# Reshaping a minibinder against a STAS domain

The surface covered by this binder was a mostly helical patch on a STAS domain-containing protein from Betaproteobacteria. Leucines, alanines and valines made much of it hydrophobic, with polar and charged residues scattered through the helices and adjoining loops. The structures described here were computed, not measured, so every effect on binding should be read as a prediction.

Target sequence: MTTTGAEVVRLEGALTMRSVGAWVNRPLPAGDVVVDFSAVGEADSAALALLLEWMRRTRKSGSAVTVRALPAGLLSLAALYDLSDLLSLSR

Starting minibinder, 91 residues: MDDYEELLEMIEKLRKMKKPKEKPEFMVEIIKKALEIAEGDPELRAFTNMPILEAIGFLKMVREGKDKAPYFLRKFIEYVRAFAELLAEKQ

This is the structural model for those sequences.
Amino acid sequence: MTTTGAEVVRLEGALTMRSVGAWVNRPLPAGDVVVDFSAVGEADSAALALLLEWMRRTRKSGSAVTVRALPAGLLSLAALYDLSDLLSLSR
Amino acid sequence: MDDYEELLEMIEKLRKMKKPKEKPEFMVEIIKKALEIAEGDPELRAFTNMPILEAIGFLKMVREGKDKAPYFLRKFIEYVRAFAELLAEKQ
């Protein structure tokens, strides 16, 4: 059995209602997860909904999700929803 | 009437309501219906986060008297419709 550290999940492409389903069904690594947005193009509140779902899953296992490279548009949306602290955004 | 058609009818009723301050309570009814439908289906359950976020945004705009309430209403409707379409594809 190997010890796992924080693992990076690198999102890419668009994160909209049409594309987010494929990510939703993706199994997450065990342990803490860093979600990296550096390769993400168009994104709306569906991206935040994905993060909330992934946080729900990782909390059930006692782990945490952190976010890296969140696009400015998503940062503004997260602030509107009062989610900045919950999502532990890099700013 | 099946759940797909019921959700579409609820969306149309929501759209036709004339008083914005009355819409959040009906948005909650739509969300409750979606959560009932999604019970036991992780993919559908994850998709309920999208209309939930938009309903929160809508309520905030209405309570604060801000002009962006129509944006959140439109997104709410889009996401409930997308949820209903996903449901229909699974049947």
């Amino acid at each position: 059995m190997t010890t796992t550290g924080a693992e990076v999940v690198r999102l890419e492409g668009a994160l909209t209602m049409r594309s987010v389903g494929a990510w939703v069904n993706r199994p997450l690594p065990a342990g803490d997860v860093v979600v990296d947005f550096s390769a993400v193009g168009e994104a709306d509140s569906a991206a935040l909904a994905l993060l909330l779902e992934w946080m729900r899953r990782t909390r059930k296992s006692g782990s945490a999700v952190t976010v890296r490279a969140l696009p400015a548009g998503l940062l503004s949306l997260a602030a509107l929803y009062d989610l900045s602290d919950l999502l532990s955004l890099s700013r | 009437m099946d759940d797909y058609e019921e959700l579409l009818e609820m969306i149309e009723k929501l759209r036709k309501m004339k008083k914005p301050k009355e819409k959040p309570e009906f948005m909650v009814e739509i969300i409750k219906k979606a959560l009932e439908i999604a019970e036991g289906d992780p993919e559908l359950r994850a998709f309920t986060n999208m209309p939930i976020l938009e309903a929160i945004g809508f309520l905030k705009m209405v309570r604060e008297g801000k002009d962006k309430a129509p944006y959140f209403l439109r997104k709410f409707i889009e996401y409930v419709r997308a949820f209903a379409e996903l449901l229909a594809e699974k049947q």

The starting design could not be placed on the target with confidence. Each mutant was built from the running best, the highest-ranked design up to that point, and compared with it. All substitutions were in the binder.

## 1. M50Q

M50Q ranked lower than the starting design and was dropped. It exchanged a flexible, hydrophobic methionine in binder helix 3 for a polar glutamine of similar length. Losing nonpolar surface may have mattered, but neither design had a reliable pose, so no particular contact could be blamed.

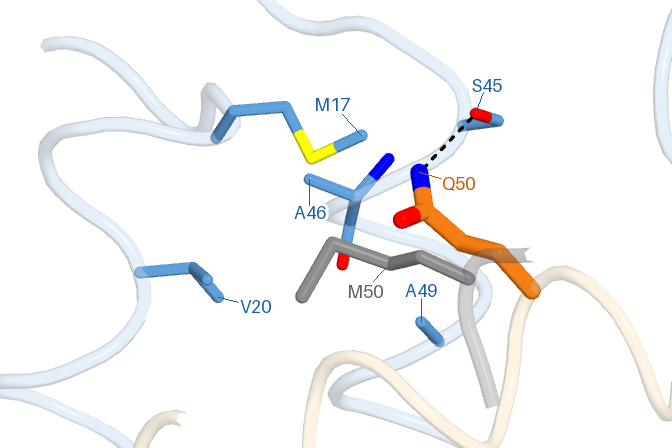
Binder M50Q near target M17, V20, S45, A46 and A49, with the old side chain in gray, the new one in orange and target residues in blue. In every panel, a dashed line is a polar contact in that particular model; the text counts only contacts that most of the models share.

## 2. E54K

With E54K, predicted binding was weaker, and the starting design remained the running best. The substitution reversed a charge in helix 3, replacing a hydrogen-bond acceptor with a donor. The binder's placement was uncertain both before and after, leaving the cause unresolved.

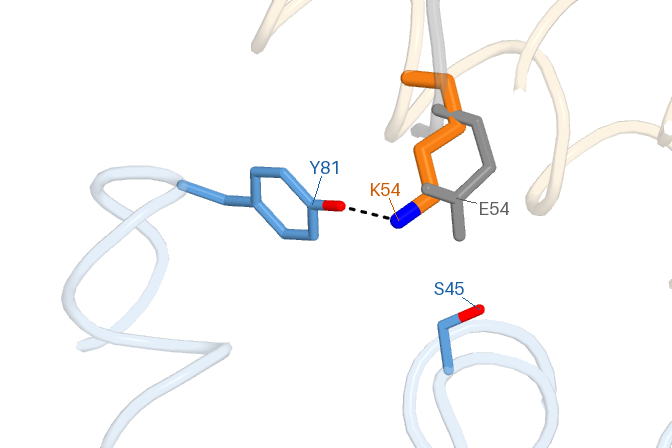
Binder E54K with target S45 and Y81.

## 3. E54F

E54F was computed to be unfavorable and was set aside. Phenylalanine removed the charge and introduced a bulky aromatic ring, and again no trustworthy pose emerged. Since both a positive and a hydrophobic replacement had ranked below glutamate, its carboxylate seemed worth keeping.

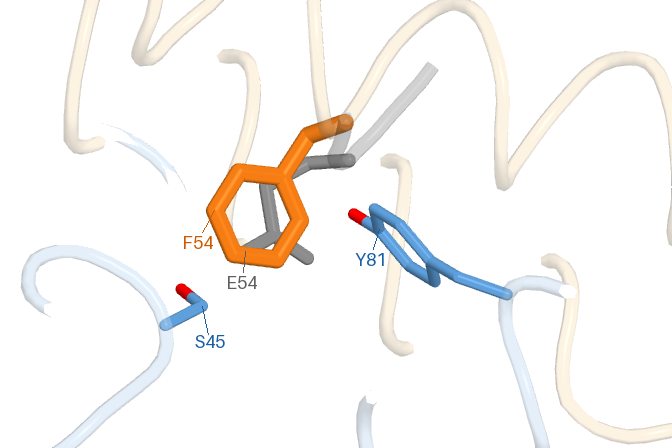
Binder E54F alongside target S45 and Y81.

## 4. A46V, N49I, V80A and A88K

The mutant combining A46V, N49I, V80A and A88K ranked higher and became the running best, with all four substitutions carried forward. A defined pose now appeared. In helix 3, binder V46 rested against target V24, A49 and E53, while binder I49 lay against target A49. Binder A80 and K88, in helix 4, made no consistent contact with the target.

Valine and isoleucine plausibly supplied hydrophobic bulk around the small target alanine, which leaves room for a partner to approach closely. Because the substitutions arrived together, however, this mutant could not assign credit to any one of them.

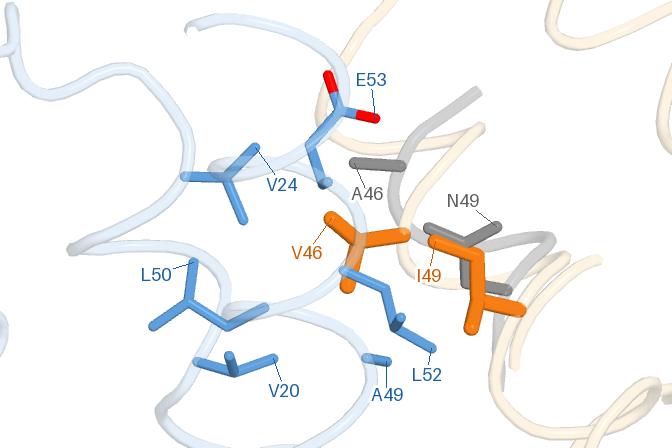
Binder A46V and N49I among target V20, V24, A49, L50, L52 and E53.

## 5. E43K, L53H, E54D and K60A

Together, E43K, L53H, E54D and K60A made predicted binding much weaker, and none was kept. The pose became uncertain again. In the running best, binder E43 had lain against target G21, and binder L53 against target Y81. Binder E54 had hydrogen-bonded to target S45 and Y81. Binder K60 had formed a salt bridge with target D82 and a hydrogen bond to the backbone of target L80.

This mutant reversed a charge, made a hydrophobic contact more polar, shortened an acid and removed an amine, all along helix 3. Any of these could have contributed.

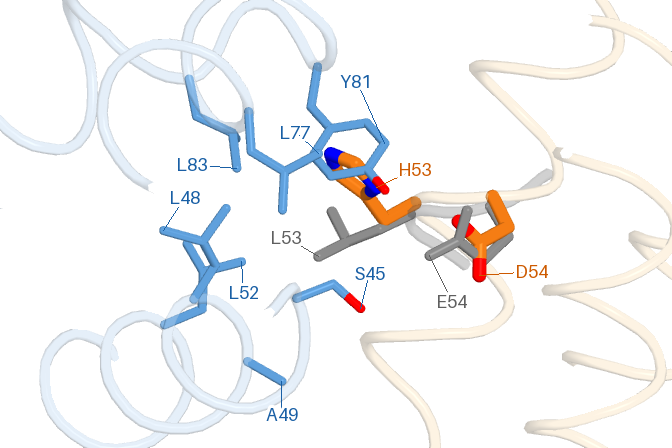
Binder L53H and E54D, with the mutant laid onto the earlier pose, near target S45, L48, A49, L52, L77, Y81 and L83.

## 6. M61W

M61W ranked lower, so methionine stayed. Binder M61, in helix 3, had only grazed target L80, and with tryptophan the complex could no longer be modelled confidently. A large, rigid indole may have been too much for the available space, although the uncertain pose could not confirm a clash.

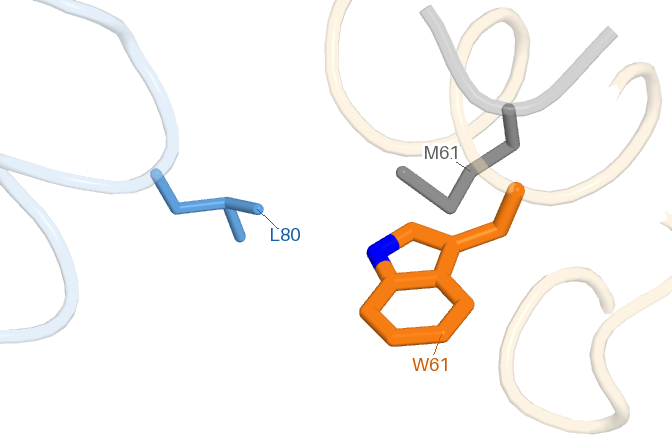
Binder M61W next to target L80.

## 7. M1S

Predicted binding was stronger with M1S, which joined the running best. Neither methionine nor serine at the binder's N-terminus touched the target consistently. Elsewhere, binder F47 lost its contact with target M17. The contacts did not explain the improvement.

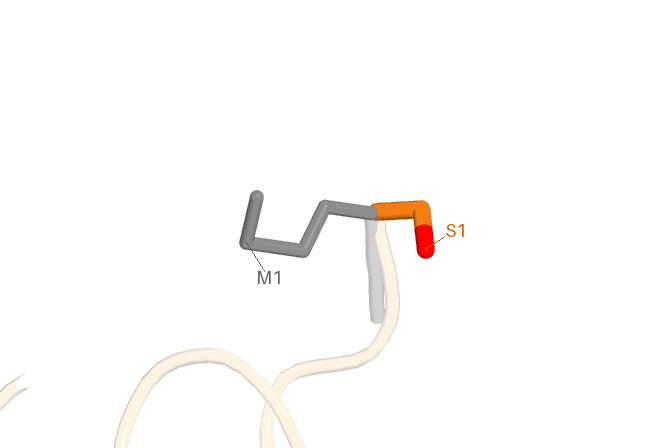
Binder M1S, with no target residue close enough to be drawn.

## 8. M61L

M61L was computed to be highly favorable and was carried forward. Where methionine had brushed target L80, leucine settled against it. Binder F72, in helix 4, also gained a contact with target L77.

Leucine is compact and branched, with fewer rotatable bonds than methionine, so it may have fitted this hydrophobic patch more snugly. Set beside the lower-ranked tryptophan, it suggested that shape mattered more here than sheer size.

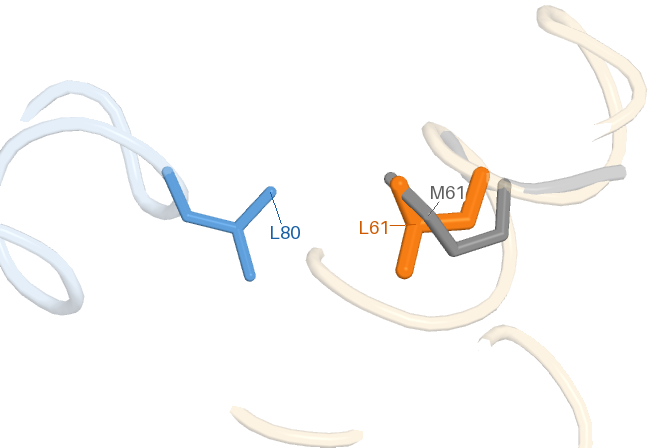
Binder M61L beside target L80.

## 9. P42A, V46L, E54D and L73A

The combination of P42A, V46L, E54D and L73A ranked far lower and was discarded. Binder P42 had skimmed target V24, N25, E53 and R57, whereas alanine skimmed only E53. Binder L46 kept valine's contacts with target V24 and A49 but traded E53 for V20. Binder D54 still hydrogen-bonded to target S45 but no longer to Y81, consistent with aspartate's shorter reach. Position 73, in helix 4, had no regular target partner in either form.

Other contacts shifted too. Binder M50, L53 and K75 gained contacts with target V20, S45 and D44, respectively. Meanwhile, binder F47 lost target V20, binder I49 lost target L52, and binder Y79 lost its hydrogen bond to target S45. The new contacts evidently did not compensate, but no single culprit could be identified.

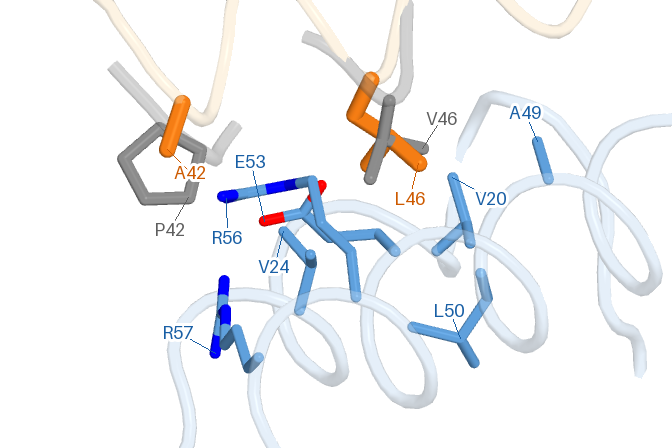
Binder V46L and P42A near target V20, V24, A49, L50, E53, R56 and R57.

## 10. P42A

On its own, P42A gave stronger predicted binding and entered the running best. Proline's glancing contacts gave way to firmer contact between binder A42 and target E53. Alanine's small side chain may have let the start of helix 3 sit more comfortably against the target. The result also suggested that the previous mutant had suffered from its other substitutions, or from their combination with this one.

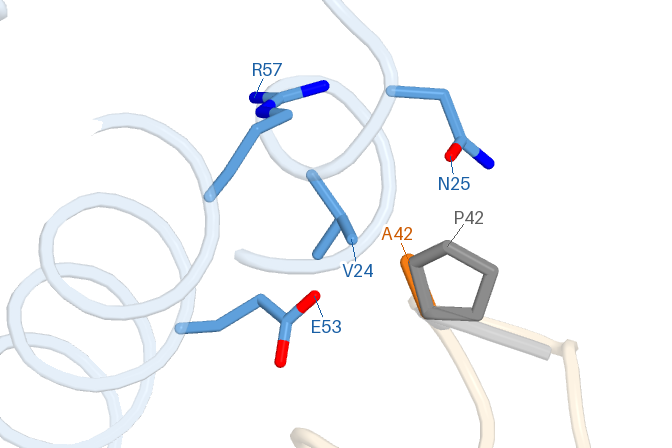
Binder P42A with target V24, N25, E53 and R57.

## 11. F72M

F72M proved unfavorable in the computation, and phenylalanine was retained. From helix 4, the binder's ring had contacted target L77, L80 and Y81, while methionine reached only L80. Binder L53 gained a contact with target L52, yet the mutant still fell behind. A broad aromatic face probably spanned this cluster better than a thin, flexible chain.

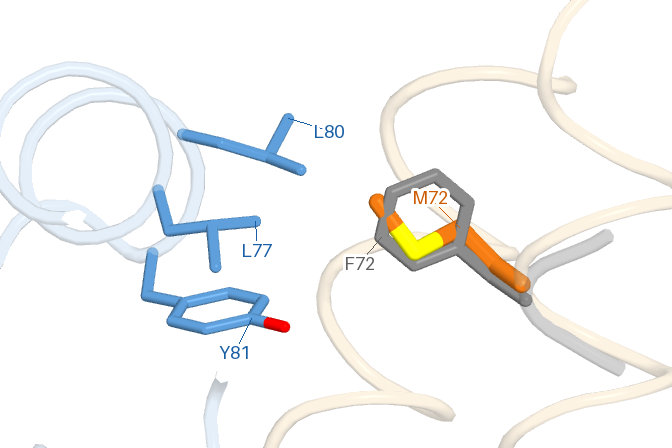
Binder F72M facing target L77, L80 and Y81.

## 12. E54P

Predicted binding became much weaker with E54P, which was not kept. Glutamate's hydrogen bonds to target S45 and Y81 disappeared, leaving proline in faint contact with Y81. Binder Y79 also lost its hydrogen bond to target S45, though it still leaned against that residue, and binder L53 picked up target L48.

Proline cannot accept hydrogen bonds through its side chain and may also have strained helix 3. Every replacement tried here lacked either glutamate's carboxylate or its length, suggesting that both helped in bridging the target's hydroxyl groups.

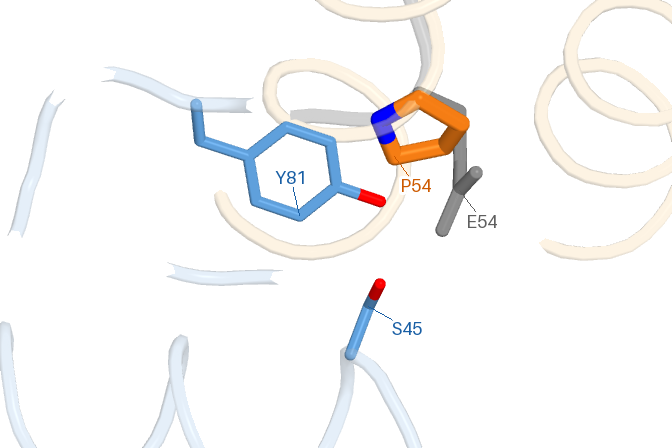
Binder E54P near target S45 and Y81.

## 13. R45Y

R45Y ranked lower and left the running best unchanged. Binder R45, in helix 3, had lain along target E53 and R56, forming a salt bridge with the glutamate despite the like charge of the nearby target arginine. Tyrosine contacted only R56. Relief from that repulsion apparently did not make up for losing E53.

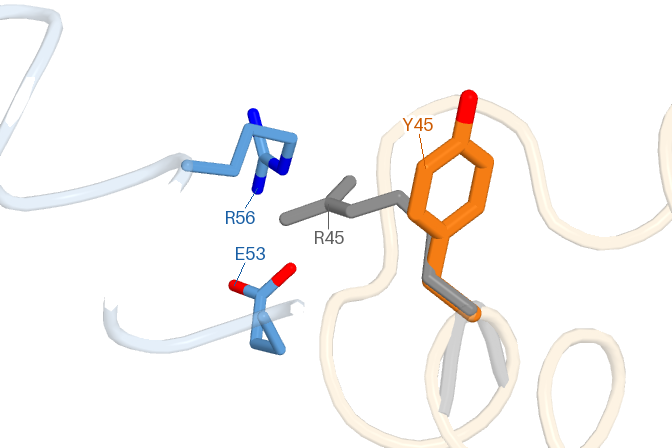
Binder R45Y with target E53 and R56.

## 14. I49N, L59K, E78A and Y79F

Combining I49N, L59K, E78A and Y79F was computed to be highly unfavorable, and all were dropped. The binder adopted a different pose. Binder I49 had contacted target A49 and L52, but asparagine merely brushed target M17. Position 59 made no lasting target contact as leucine or lysine.

In helix 4, E78A removed a contact with target M17. Binder Y79 had also touched M17 and had hydrogen-bonded to target D44 and S45. Phenylalanine, lacking the hydroxyl, instead lay among target S45, L48, A49, Y81 and L83. Those contacts belonged to a rearranged complex, so they said little about Y79F alone.

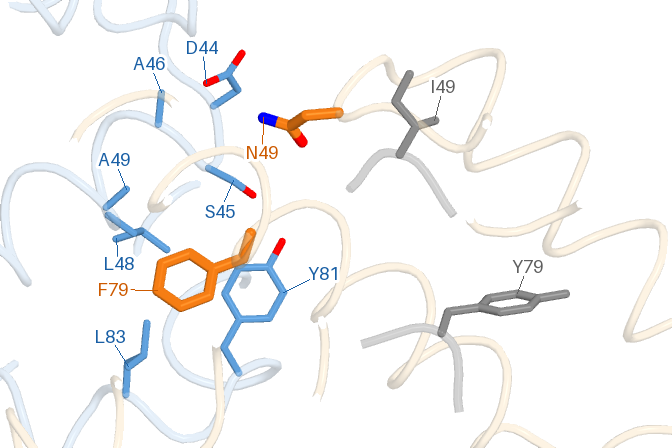
Binder Y79F and I49N, with the old binder laid onto the new pose, near target D44, S45, A46, L48, A49, Y81 and L83.

## 15. A42P, R45Q, K60M and F72E

A mutant carrying A42P, R45Q, K60M and F72E ranked much lower and was abandoned. Restoring binder P42 loosened the contact with target E53, and binder Q45 had no steady partner in place of arginine's salt bridge. Binder M60 only grazed target L80, losing lysine's backbone hydrogen bond there and its salt bridge to target D82. Binder E72 put a charge beside a hydrophobic cluster, where it lightly touched target L80 and Y81.

A new salt bridge between binder K75 and target D44 did not rescue the design. The losses may have added up, but their individual shares were unknown.

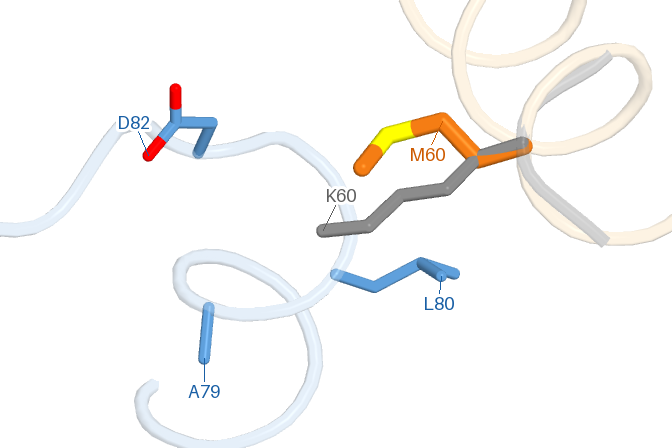
Binder K60M beside target A79, L80 and D82.

## 16. I49N

I49N alone left predicted binding far weaker, so isoleucine stayed. Binder N49 still contacted target A49 and even hydrogen-bonded to its backbone, but it lost target L52. Binder L53 gained contacts with target L48 and L52.

Burying an amide costs its interactions with water, and the new hydrogen bond probably repaid neither that cost nor the lost hydrophobic contact. This reversal isolated position 49, supporting a role for N49I in the gain seen with mutant 4.

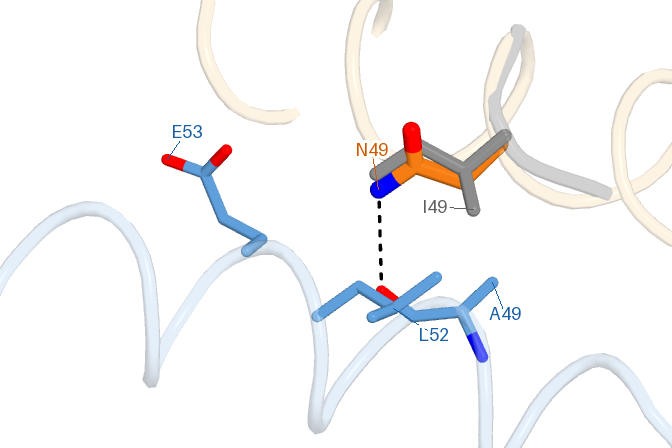
Binder I49N near target A49, L52 and E53.

## 17. R45F, F47W, L53V and K60P

With R45F, F47W, L53V and K60P, the design ranked far lower, and none was carried forward. No reliable pose remained. The substitutions removed the binder charges that had paired with target E53 and D82, enlarged the ring that had contacted target M17 and V20, and shortened the leucine beside target Y81. Proline may also have disrupted helix 3, but these effects could not be separated.

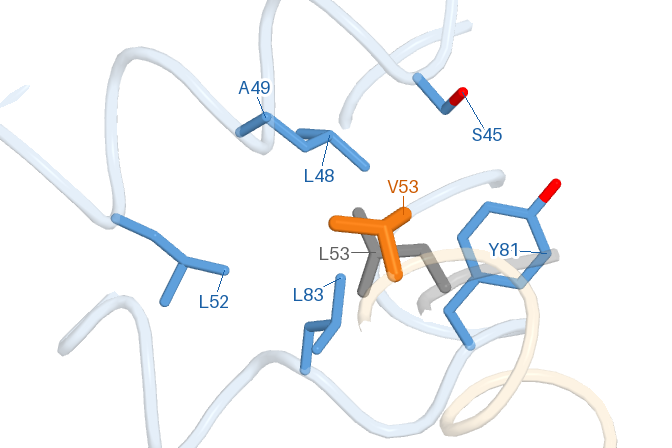
Binder L53V among target S45, L48, A49, L52, Y81 and L83.

## The overall best design

Mutant 10 was the best overall, carrying M1S, P42A, A46V, N49I, M61L, V80A and A88K. It ranked far higher than the starting design, and its interface was predicted with confidence.

Final sequence: SDDYEELLEMIEKLRKMKKPKEKPEFMVEIIKKALEIAEGDAELRVFTIMPILEAIGFLKLVREGKDKAPYFLRKFIEYARAFAELLKEKQ

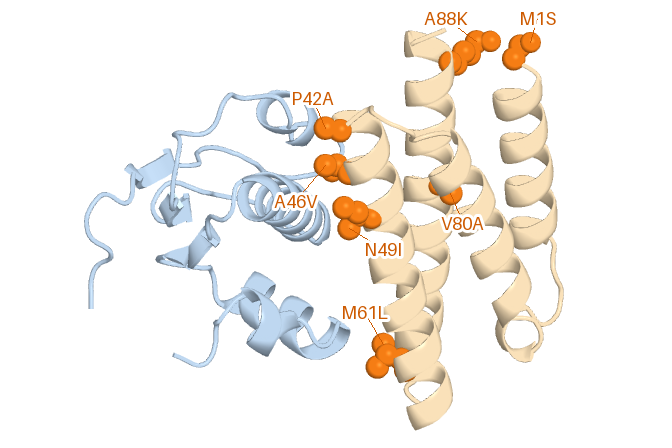
The whole final complex, with the target in pale blue, the binder in pale orange and side chains that differ from the start as orange spheres.

## What this target wants from a binder

The predictions favored well-fitted hydrophobic side chains on binder helices 3 and 4. Single substitutions supported isoleucine at 49 against target A49 and L52, leucine at 61 against target L80, phenylalanine at 72 across target L77, L80 and Y81, and a small alanine at 42 beside target E53. Binder V46, F47 and M50 covered the region around target M17, V20, V24, A46 and A49, while binder L53 and I56 met target Y81, though their individual contributions were less well established.

Among polar contacts, the predictions favored glutamate at 54 to bridge target S45 and Y81, and arginine at 45 to pair with target E53. Binder K60, at target L80 and D82, and binder E78 and Y79, around target M17, D44 and S45, also looked worth preserving, but were changed only in combinations.

The computed results argued against polar amides at 49 or 50, tryptophan at 61, methionine at 72, proline at 42 or 54, and giving up the charged side chains at 45 or 54.